Residue replacements in a nanobody against a thioesterase family protein

The target was a thioesterase family protein from a Bacteroidales bacterium.

Target sequence: MKPSLTIDLHLEKKIKSEAKHSAMSYGSGLVDVFSTPAMVAHMEQTCNELLLEHMEETETSVGIEICVKHVKATPIGDYITCKAKITEIVKNKITFSVESYDSKGKIGEGIHKRAIINKELFLQGLKN

Starting nanobody, numbered sequentially along the chain: EVQLVESGGGLVQAGGSLRLSCVASGITVGSAWLAWYRQPPGNERDWVATIIGGSTNFADSVKGRFTVSRDNAKNTLYLQMNSLEPEDTATYYCYDYIDQIWGQGTLVTVSS

Predicted structure:
């Protein structure tokens, strides 16, 4: 972990919602709206990207917890912005607040936790 | 604080069996991302086995001979080693991927 890794670091990440993000494409619903799984994936991607500049080359991060509410439906074709902020650092464990927005306001929010770990050891453990 | 303590090592004849234990504190073994590694004398530490959730993976050199299991009541990870060979001689370590914690190790010597 680099010394630059501190509480209150933040990142915004904007994407356009596409058919691959829909509830129908995930099989999580019957309508063409931006799905909860896609929102969660976007939140996790944003937190991971935030950490990239603050990790050593020997390190990677893995998601260990996500707890969010998805409170508003968004039509496919609208833009989604995720705002991630580091709220807690305990040893190698990083807690983020995450919020997602469409063009009309907040659509979801919650907490995500990641662990910064040794990349080589973890990859060795996944080999067959 | 997370701690891992290995035990059960010793001297065993080739073809024999041995069961190693890794007692954990500060984590719950049932939900942890755990592995066994070994360090042969004079060599680098090698991966042996991983257990994450319900999934297990083994190094090719030990597949079919070694198994892993958990006892959640005792908060303990096990490595069952069967059909031991002299090449299995090493110090065996338990590792927690998420907390980045090693045990102190337990020595296994397989004699011909």
């Amino acid at each position: 972990m680099k010394p630059s890794l501190t509480i209150d670091l933040h990142l915004e990440k904007k994407i356009k919602s596409e058919a691959k993000h829909s509830a129908m494409s995930y099989g999580s619903g019957l309508v063409d709206v931006f799905s909860t799984p896609a929102m969660v994936a976007h939140m996790e991607q944003t937190c991971n990207e935030l950490l990239l500049e603050h990790m050593e080359e020997t390190e990677t991060s893995v998601g260990i917890e996500i707890c969010v509410k998805h409170v508003k439906a968004t039509p496919i074709g609208d833009y989604i912005t995720c705002k991630a902020k580091i709220t807690e650092i305990v040893k190698n464990k990083i807690t983020f607040s995450v919020e997602s927005y469409d063009s009309k306001g907040k659509i979801g929010e919650g907490i995500h936790k990641r662990a910064i770990i040794n990349k080589e050891l973890f990859l060795q453990g996944l080999k067959n | 604080e997370v701690q891992l303590v290995e035990s059960g090592g010793g001297l065993v004849q080739a073809g024999g069996s041995l069961r190693l234990s890794c007692v954990a504190s500060g984590i719950t073994v049932g939900s942890a991302w755990l592995a066994w590694y070994r360090q042969p004398p004079g060599n680098e530490r090698d991966w042996v086995a991983t257990i994450i959730g319900g999934s297990t993976n083994f190094a090719d050199s030990v597949k079919g001979r070694f198994t892993v299991s958990r006892d959640n009541a005792k908060n303990t990870l096990y490595l069952q080693m069967n059909s031991l060979e002299p090449e299995d001689t090493a110090t065996y370590y338990c590792y927690d991927y998420i907390d980045q914690i090693w045990g102190q190790g337990t020595l296994v010597t397989v004699s011909s």

All structures and binding outcomes were computed predictions, not measurements.

1. The first design carried p.Ile52Leu + p.Ile98Leu + p.Asp99Ser. Binder Ile52 had grazed target Phe122, Ile98 had rested against target Lys93 and Ala115 with its backbone hydrogen-bonded to Asn92, and Asp99 had formed a salt bridge with target Lys93. The replacements left the nanobody a far weaker predicted binder. It could not be placed reliably on the target, possibly because serine cannot sustain the salt bridge.

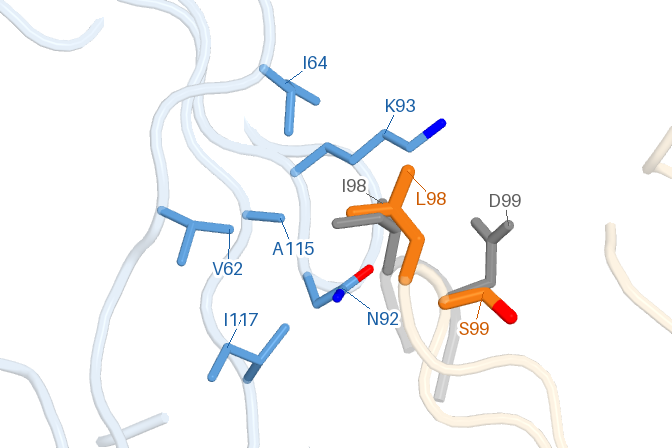
Replacements p.Ile98Leu + p.Asp99Ser near target Asn92, Lys93 and Ala115, with old side chains gray, new ones orange and target residues blue. The close-ups each come from a single predicted structure, whose polar contacts are dashed; the text follows the consensus of the predictions, so the two can differ.

2. In p.Trp33Phe + p.Phe58Tyr + p.Tyr97Phe, binder Trp33 had covered target Val62 and Phe122, Phe58 had brushed target Asn128, and Tyr97 had lain against target Leu121 and Phe122. The predicted consequence was weakened binding, so the starting design remained the running best. Phe97 kept its partners and added target Gly125, but Phe33 only grazed Phe122 and Tyr58 found no lasting contact. The smaller ring at position 33 probably buried less hydrophobic surface.

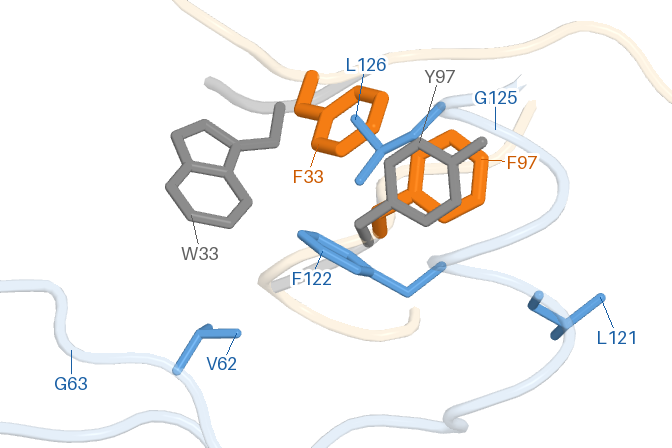
Replacements p.Trp33Phe + p.Tyr97Phe beside target Val62, Leu121 and Phe122.

3. Next came p.Thr50Ser + p.Asn57Gly + p.Gln100Lys. Binder Thr50 had touched target Gly125 and hydrogen-bonded to its backbone, Asn57 had skimmed target Gly125 through Asn128, and Gln100 had met target Ile117 while bonding to the backbones of Ile116 and Asn118. Modelled in complex, the variant was seemingly a stronger binder, and it became the running best. Ser50 preserved threonine's contacts, Gly57 stayed marginal, and Lys100 gave up the hydrogen bonds but lay against target Asn92 and Ile117. Binder Tyr37 gained a hydrogen bond to target Gln124, binder Lys63 bonded to the backbone of target Asn128, and Tyr97 reached Gly125. The benefit may therefore have come from better overall seating.

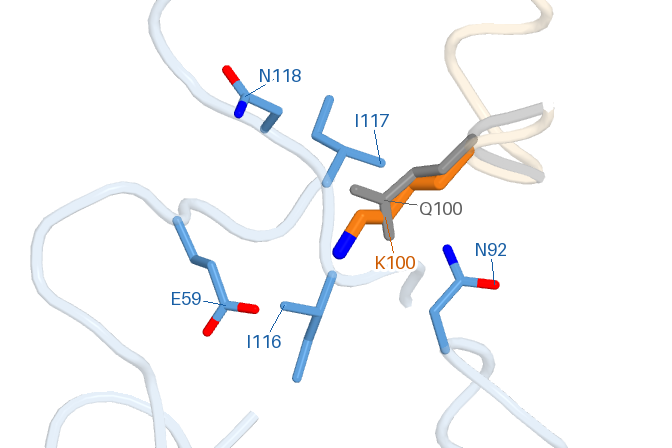
Replacement p.Gln100Lys among target Asn92, Ile116, Ile117 and Asn118.

4. Before p.Trp33Met + p.Ile52Met + p.Lys100Ile, binder Trp33 had contacted target Phe122, Ile52 target Gly125 and Leu126, and Lys100 target Asn92 and Ile117. Predicted binding improved, and this design became the running best. Met33 held Phe122, Met52 added Phe122 to its partners, and Ile100 added target Lys91. The backbone of binder Asp99 also bonded to Lys91, although Ile98 lost a contact with target Ile64. Flexible methionines plausibly fitted around the phenylalanine ring, while isoleucine removed a positive charge near target lysines; neither effect was isolated.

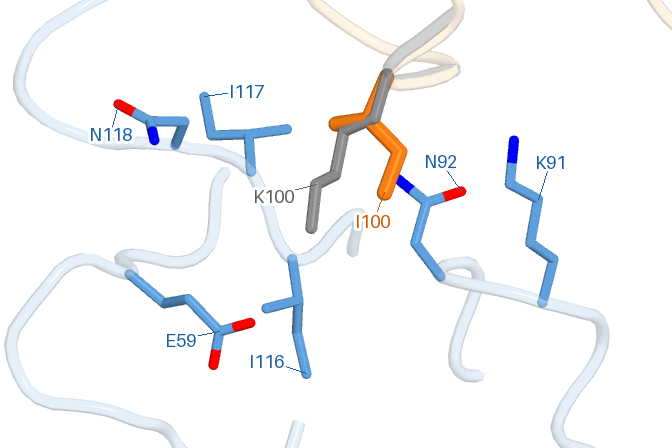
Replacement p.Lys100Ile beside target Lys91, Asn92 and Ile117.

5. In p.Met33Trp + p.Phe58Tyr + p.Tyr97Ile, binder Met33 had touched target Phe122, Phe58 had brushed target Asn128, and Tyr97 had spanned target Leu121, Phe122 and Gly125. In the model, the variant looked like a far worse binder than the running best. Trp33 and Ile97 touched only Phe122, Tyr58 had no steady partner, and binder Met52 lost Phe122. Since tryptophan had been accommodated earlier, losing the broad ring at position 97 seemed the likelier cause.

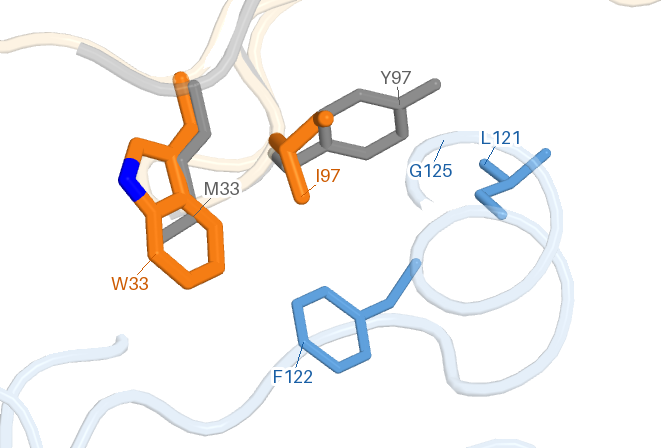
Replacements p.Met33Trp + p.Tyr97Ile near target Leu121, Phe122 and Gly125.

6. The design p.Tyr95Gln + p.Asp99Tyr + p.Ile100Ser altered the binder's CDR3 loop. Tyr95 had rested on target Leu121, Asp99 had bonded to target Lys91 and Lys93, and Ile100 had met target Lys91, Asn92 and Ile117. These changes left a much weaker predicted binder. No dependable complex emerged, perhaps because nonpolar packing and a charge pair were removed together.

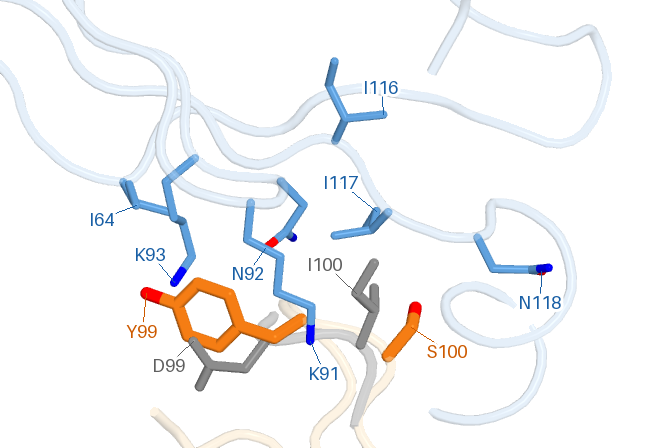
Replacements p.Asp99Tyr + p.Ile100Ser, overlaid on the earlier pose, near target Lys91, Lys93 and Ile117.

7. Before p.Gly57Thr + p.Phe58His + p.Ile100Tyr, binder Gly57 and Phe58 had skimmed the target's C-terminal tail, and Ile100 had touched target Lys91, Asn92 and Ile117. The computed consequence was greatly weakened binding. Thr57 bonded to the backbone of target Gly125 and met Asn128, which His58 grazed, while Tyr100 lay against target Ile117 and Asn118. Binder Lys63 and Asp99 lost their hydrogen bonds to Asn128 and Lys91, and binder Trp47 left target Gln124. The bulky tyrosine may have shifted the nanobody.

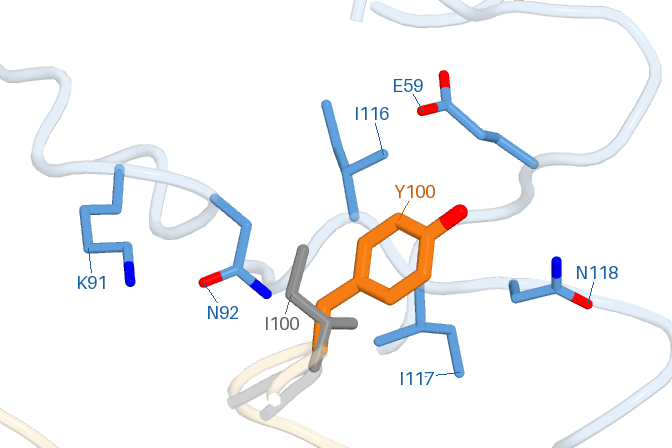
Replacement p.Ile100Tyr among target Lys91, Ile117 and Asn118.

8. In p.Ser50Ala + p.Ile98Leu + p.Asp99Pro, the outgoing residues had hydrogen-bonded to target Gly125, Asn92 and Lys91, respectively, and Asp99 had also paired with target Lys93. The modelled variant was seemingly a far weaker binder. Its placement was uncertain; plausible causes included the missing hydroxyl, the missing charge and proline's constraint on the backbone.

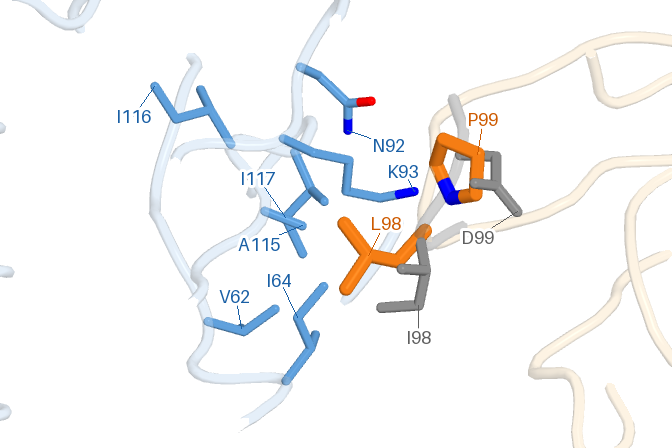
Replacements p.Ile98Leu + p.Asp99Pro, overlaid on the earlier pose, near target Asn92 and Lys93.

9. Next came p.Ser50Glu + p.Tyr95Asp + p.Tyr97Trp. Binder Ser50 had bonded to target Gly125, and both tyrosines had covered target Leu121, with Tyr97 extending to Phe122 and Gly125. Predicted binding fell sharply relative to the running best. No reliable arrangement was found, conceivably because carboxylates are costly to bury against a largely nonpolar helix face.

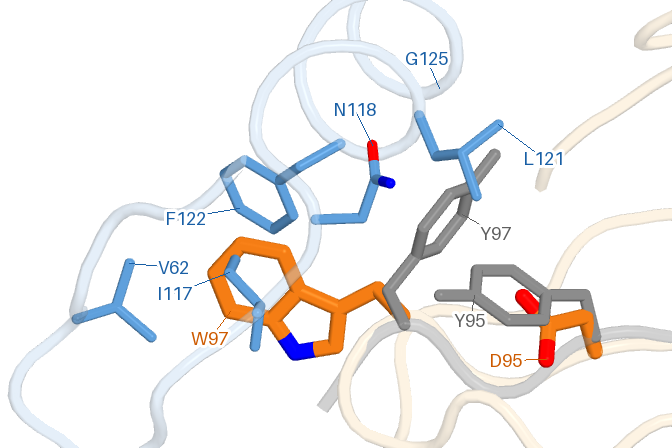
Replacements p.Tyr95Asp + p.Tyr97Trp, overlaid on the earlier pose, beside target Leu121 and Phe122.

10. Before p.Phe58Leu + p.Tyr95Met + p.Ile100His, binder Phe58 had grazed target Asn128, Tyr95 had touched target Leu121, and Ile100 target Lys91, Asn92 and Ile117. The variant looked like a much worse binder in the prediction. Its contacts could not be assigned, but methionine may have substituted poorly for a flat ring, or polar histidine for an aliphatic group.

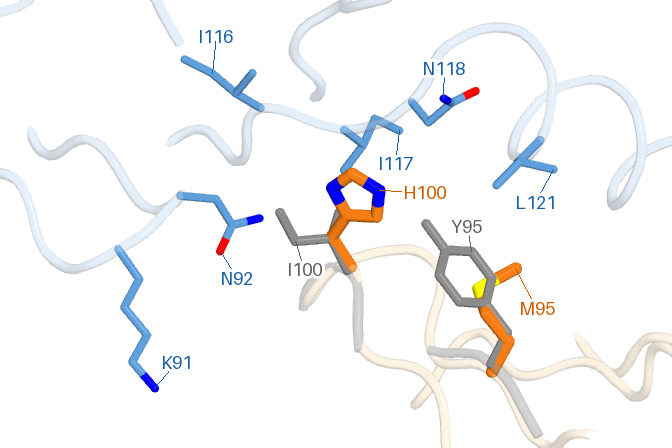
Replacements p.Tyr95Met + p.Ile100His near target Asn92, Ile117 and Leu121.

11. In p.Gly57Leu + p.Tyr95Phe + p.Ile98Asp, binder Gly57 had brushed target Lys127 and Asn128, Tyr95 had met target Leu121, and the Ile98 backbone had bonded to target Asn92. The replacements left the nanobody a far weaker predicted binder, without a well-defined position. Aspartate may have been ill-suited to the nonpolar surface near target Ile64 and Ala115.

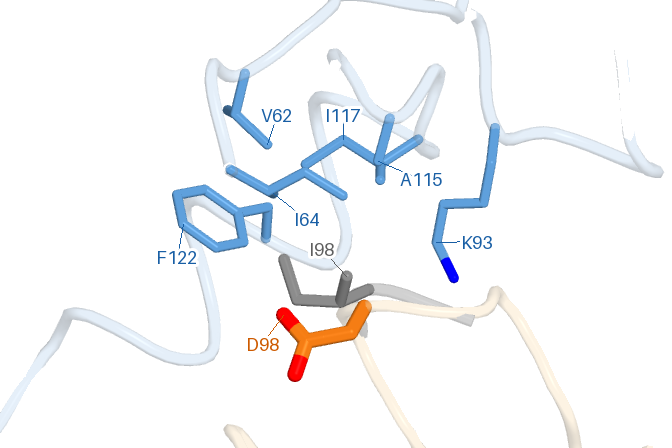
Replacement p.Ile98Asp, overlaid on the earlier pose, among target Ile64, Lys93 and Ala115.

12. The design p.Gly57Tyr + p.Phe58Tyr + p.Ile100Gln replaced residues that had skimmed the target's tail, along with the isoleucine against target Lys91, Asn92 and Ile117. The predicted consequence was weakened binding. Tyr57 met target Leu126, Tyr58 grazed target Lys127, and Gln100 kept Ile117 while bonding to the backbone of target Ile116. These contacts apparently did not offset the reduced packing at position 100 and the hydrogen bonds lost by binder Lys63 and Asp99.

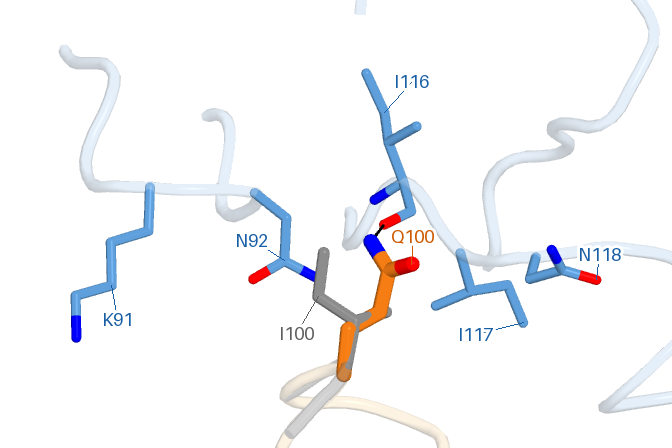
Replacement p.Ile100Gln beside target Lys91, Ile116 and Ile117.

13. Before p.Tyr95Met + p.Tyr97Asn + p.Ile98Pro, the binder's tyrosines had together covered target Leu121, Phe122 and Gly125, and the Ile98 backbone had bonded to target Asn92. Modelled with the target, the variant was seemingly a much weaker binder. No trustworthy complex resulted; removing both rings probably uncovered the helix, and proline may have distorted CDR3.

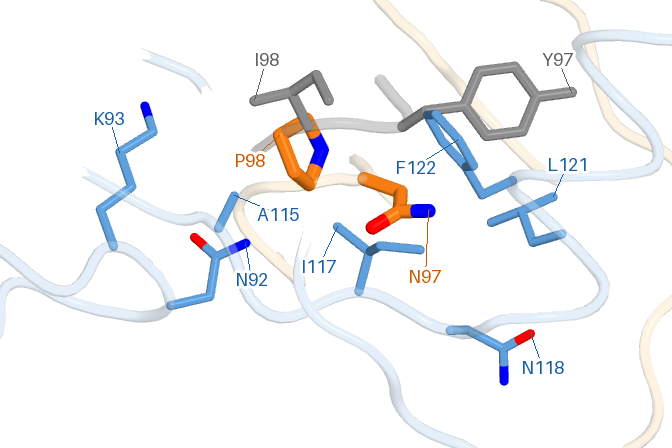
Replacements p.Tyr97Asn + p.Ile98Pro near target Asn92, Leu121 and Phe122.

14. In p.Phe58Asp + p.Tyr97Pro + p.Ile100Pro, binder Phe58 had brushed target Asn128, Tyr97 had lain on the target helix around Phe122, and Ile100 had touched target Lys91, Asn92 and Ile117. Computed binding was greatly weakened relative to the running best. The geometry was unresolved, but the prolines could have reshaped CDR3 while removing its packing groups.

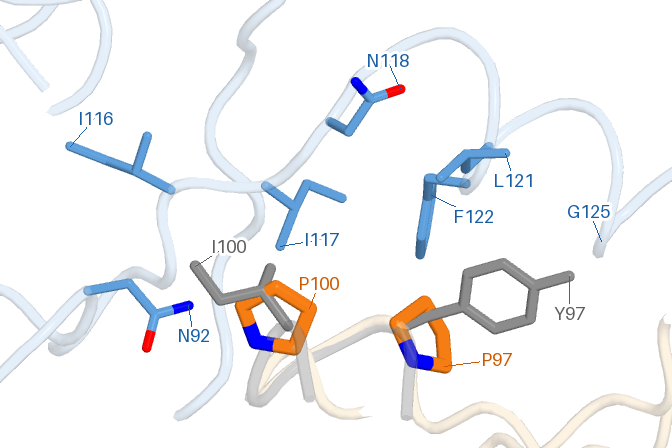
Replacements p.Tyr97Pro + p.Ile100Pro beside target Ile117, Leu121 and Phe122.

15. Next came p.Ser50Arg + p.Tyr95Phe + p.Ile100Phe. The outgoing residues had contacted target Gly125, Leu121 and the patch around Ile117, respectively. In the model, the variant looked like a far worse binder than the running best. It found no convincing placement, perhaps because Arg50 or Phe100 crowded the interface; a role for the Tyr95 hydroxyl could not be excluded.

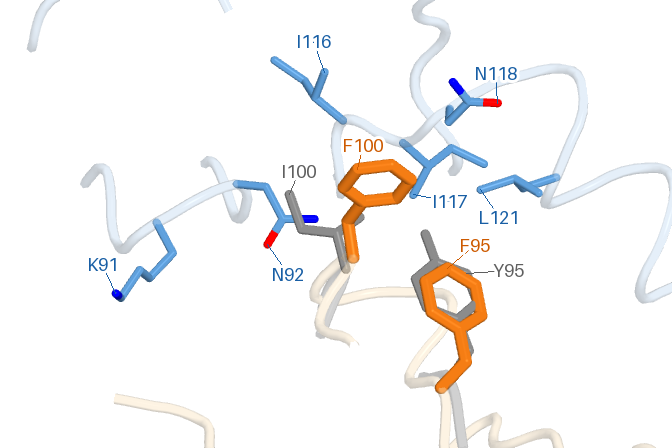
Replacements p.Tyr95Phe + p.Ile100Phe near target Lys91, Ile117 and Leu121.

16. Before p.Met52Ile + p.Gly57Asp + p.Ile100Glu, binder Met52 had covered target Phe122, Gly125 and Leu126, Gly57 had skimmed the target's tail, and Ile100 had met target Lys91, Asn92 and Ile117. The changes left a much weaker predicted binder. Ile52 retained only Leu126, Asp57 touched target Asn128, and Glu100 kept Ile117 while bonding to the backbone of target Asn118. Binder Lys63 lost its bond to Asn128. Reduced packing was a likely cause, and glutamate gained no compensating salt bridge.

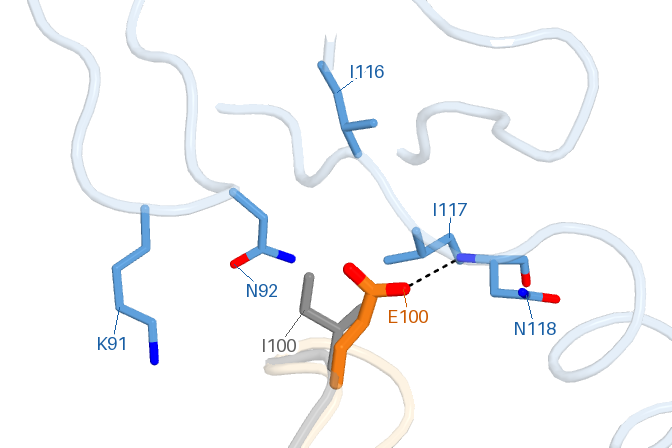
Replacement p.Ile100Glu among target Lys91, Ile117 and Asn118.

17. In p.Met33Lys + p.Tyr95Trp + p.Ile101Trp, binder Met33 had rested on target Phe122, Tyr95 on target Leu121, and Ile101 had just reached target Lys91. The predicted consequence was severely weakened binding. Without a dependable complex, a charge beside Phe122 and crowding by the tryptophans remained only possible explanations.

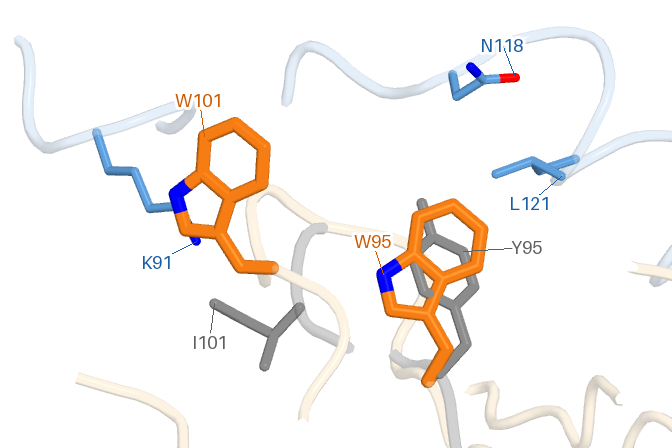
Replacements p.Tyr95Trp + p.Ile101Trp, overlaid on the earlier pose, near target Lys91, Asn118 and Leu121.

18. Before p.Ser50Asn + p.Gly57Thr + p.Tyr95His, binder Ser50 had bonded to target Gly125, Gly57 had brushed the target's tail, and Tyr95 had touched target Leu121. The modelled variant was seemingly a far weaker binder and could not be positioned reliably. Since Thr57 had allowed a defined complex in design 7, suspicion fell mainly on the larger Asn50 and the more polar His95.

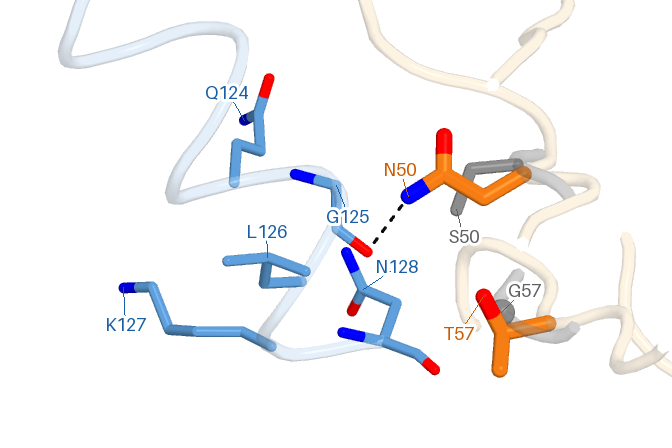
Replacements p.Ser50Asn + p.Gly57Thr beside target Gly125, Lys127 and Asn128.

The best predicted binder overall was design 4, which differed from the start by p.Trp33Met + p.Thr50Ser + p.Ile52Met + p.Asn57Gly + p.Gln100Ile and had a confidently modelled interface.

Final sequence: EVQLVESGGGLVQAGGSLRLSCVASGITVGSAMLAWYRQPPGNERDWVASIMGGSTGFADSVKGRFTVSRDNAKNTLYLQMNSLEPEDTATYYCYDYIDIIWGQGTLVTVSS

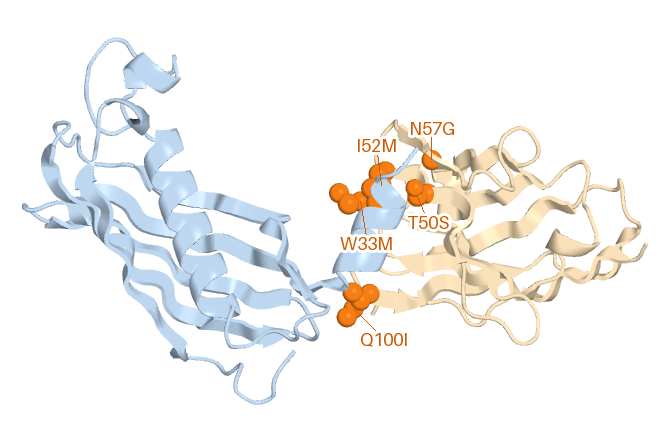
The final complex, with the target pale blue, the binder pale orange and side chains that differ from the start as orange spheres.

Because replacements always came in groups, each position's preference remained an inference. The predictions favored nonpolar cover for the target helix from Leu121 to Leu126, supplied by tyrosines at binder positions 95 and 97 and flexible methionines at 33 and 52. They also favored a small hydroxyl residue at binder position 50, able to reach the backbone of target Gly125. The binder's framework residues Tyr37, Trp47 and Lys63 added contacts with the helix and tail.

At the neighboring target loop and strands, the predictions favored binder Ile98 with its backbone bond to Asn92, acidic Asp99 opposite Lys93, and compact, aliphatic Ile100 against Lys91, Asn92 and Ile117. They disfavored every design that replaced binder Tyr95, Tyr97, Ile98 or Asp99, even conservatively. They also argued against prolines in CDR3, large or charged residues at position 50, and trading the packing of Ile100 for an aromatic ring or a hydrogen bond.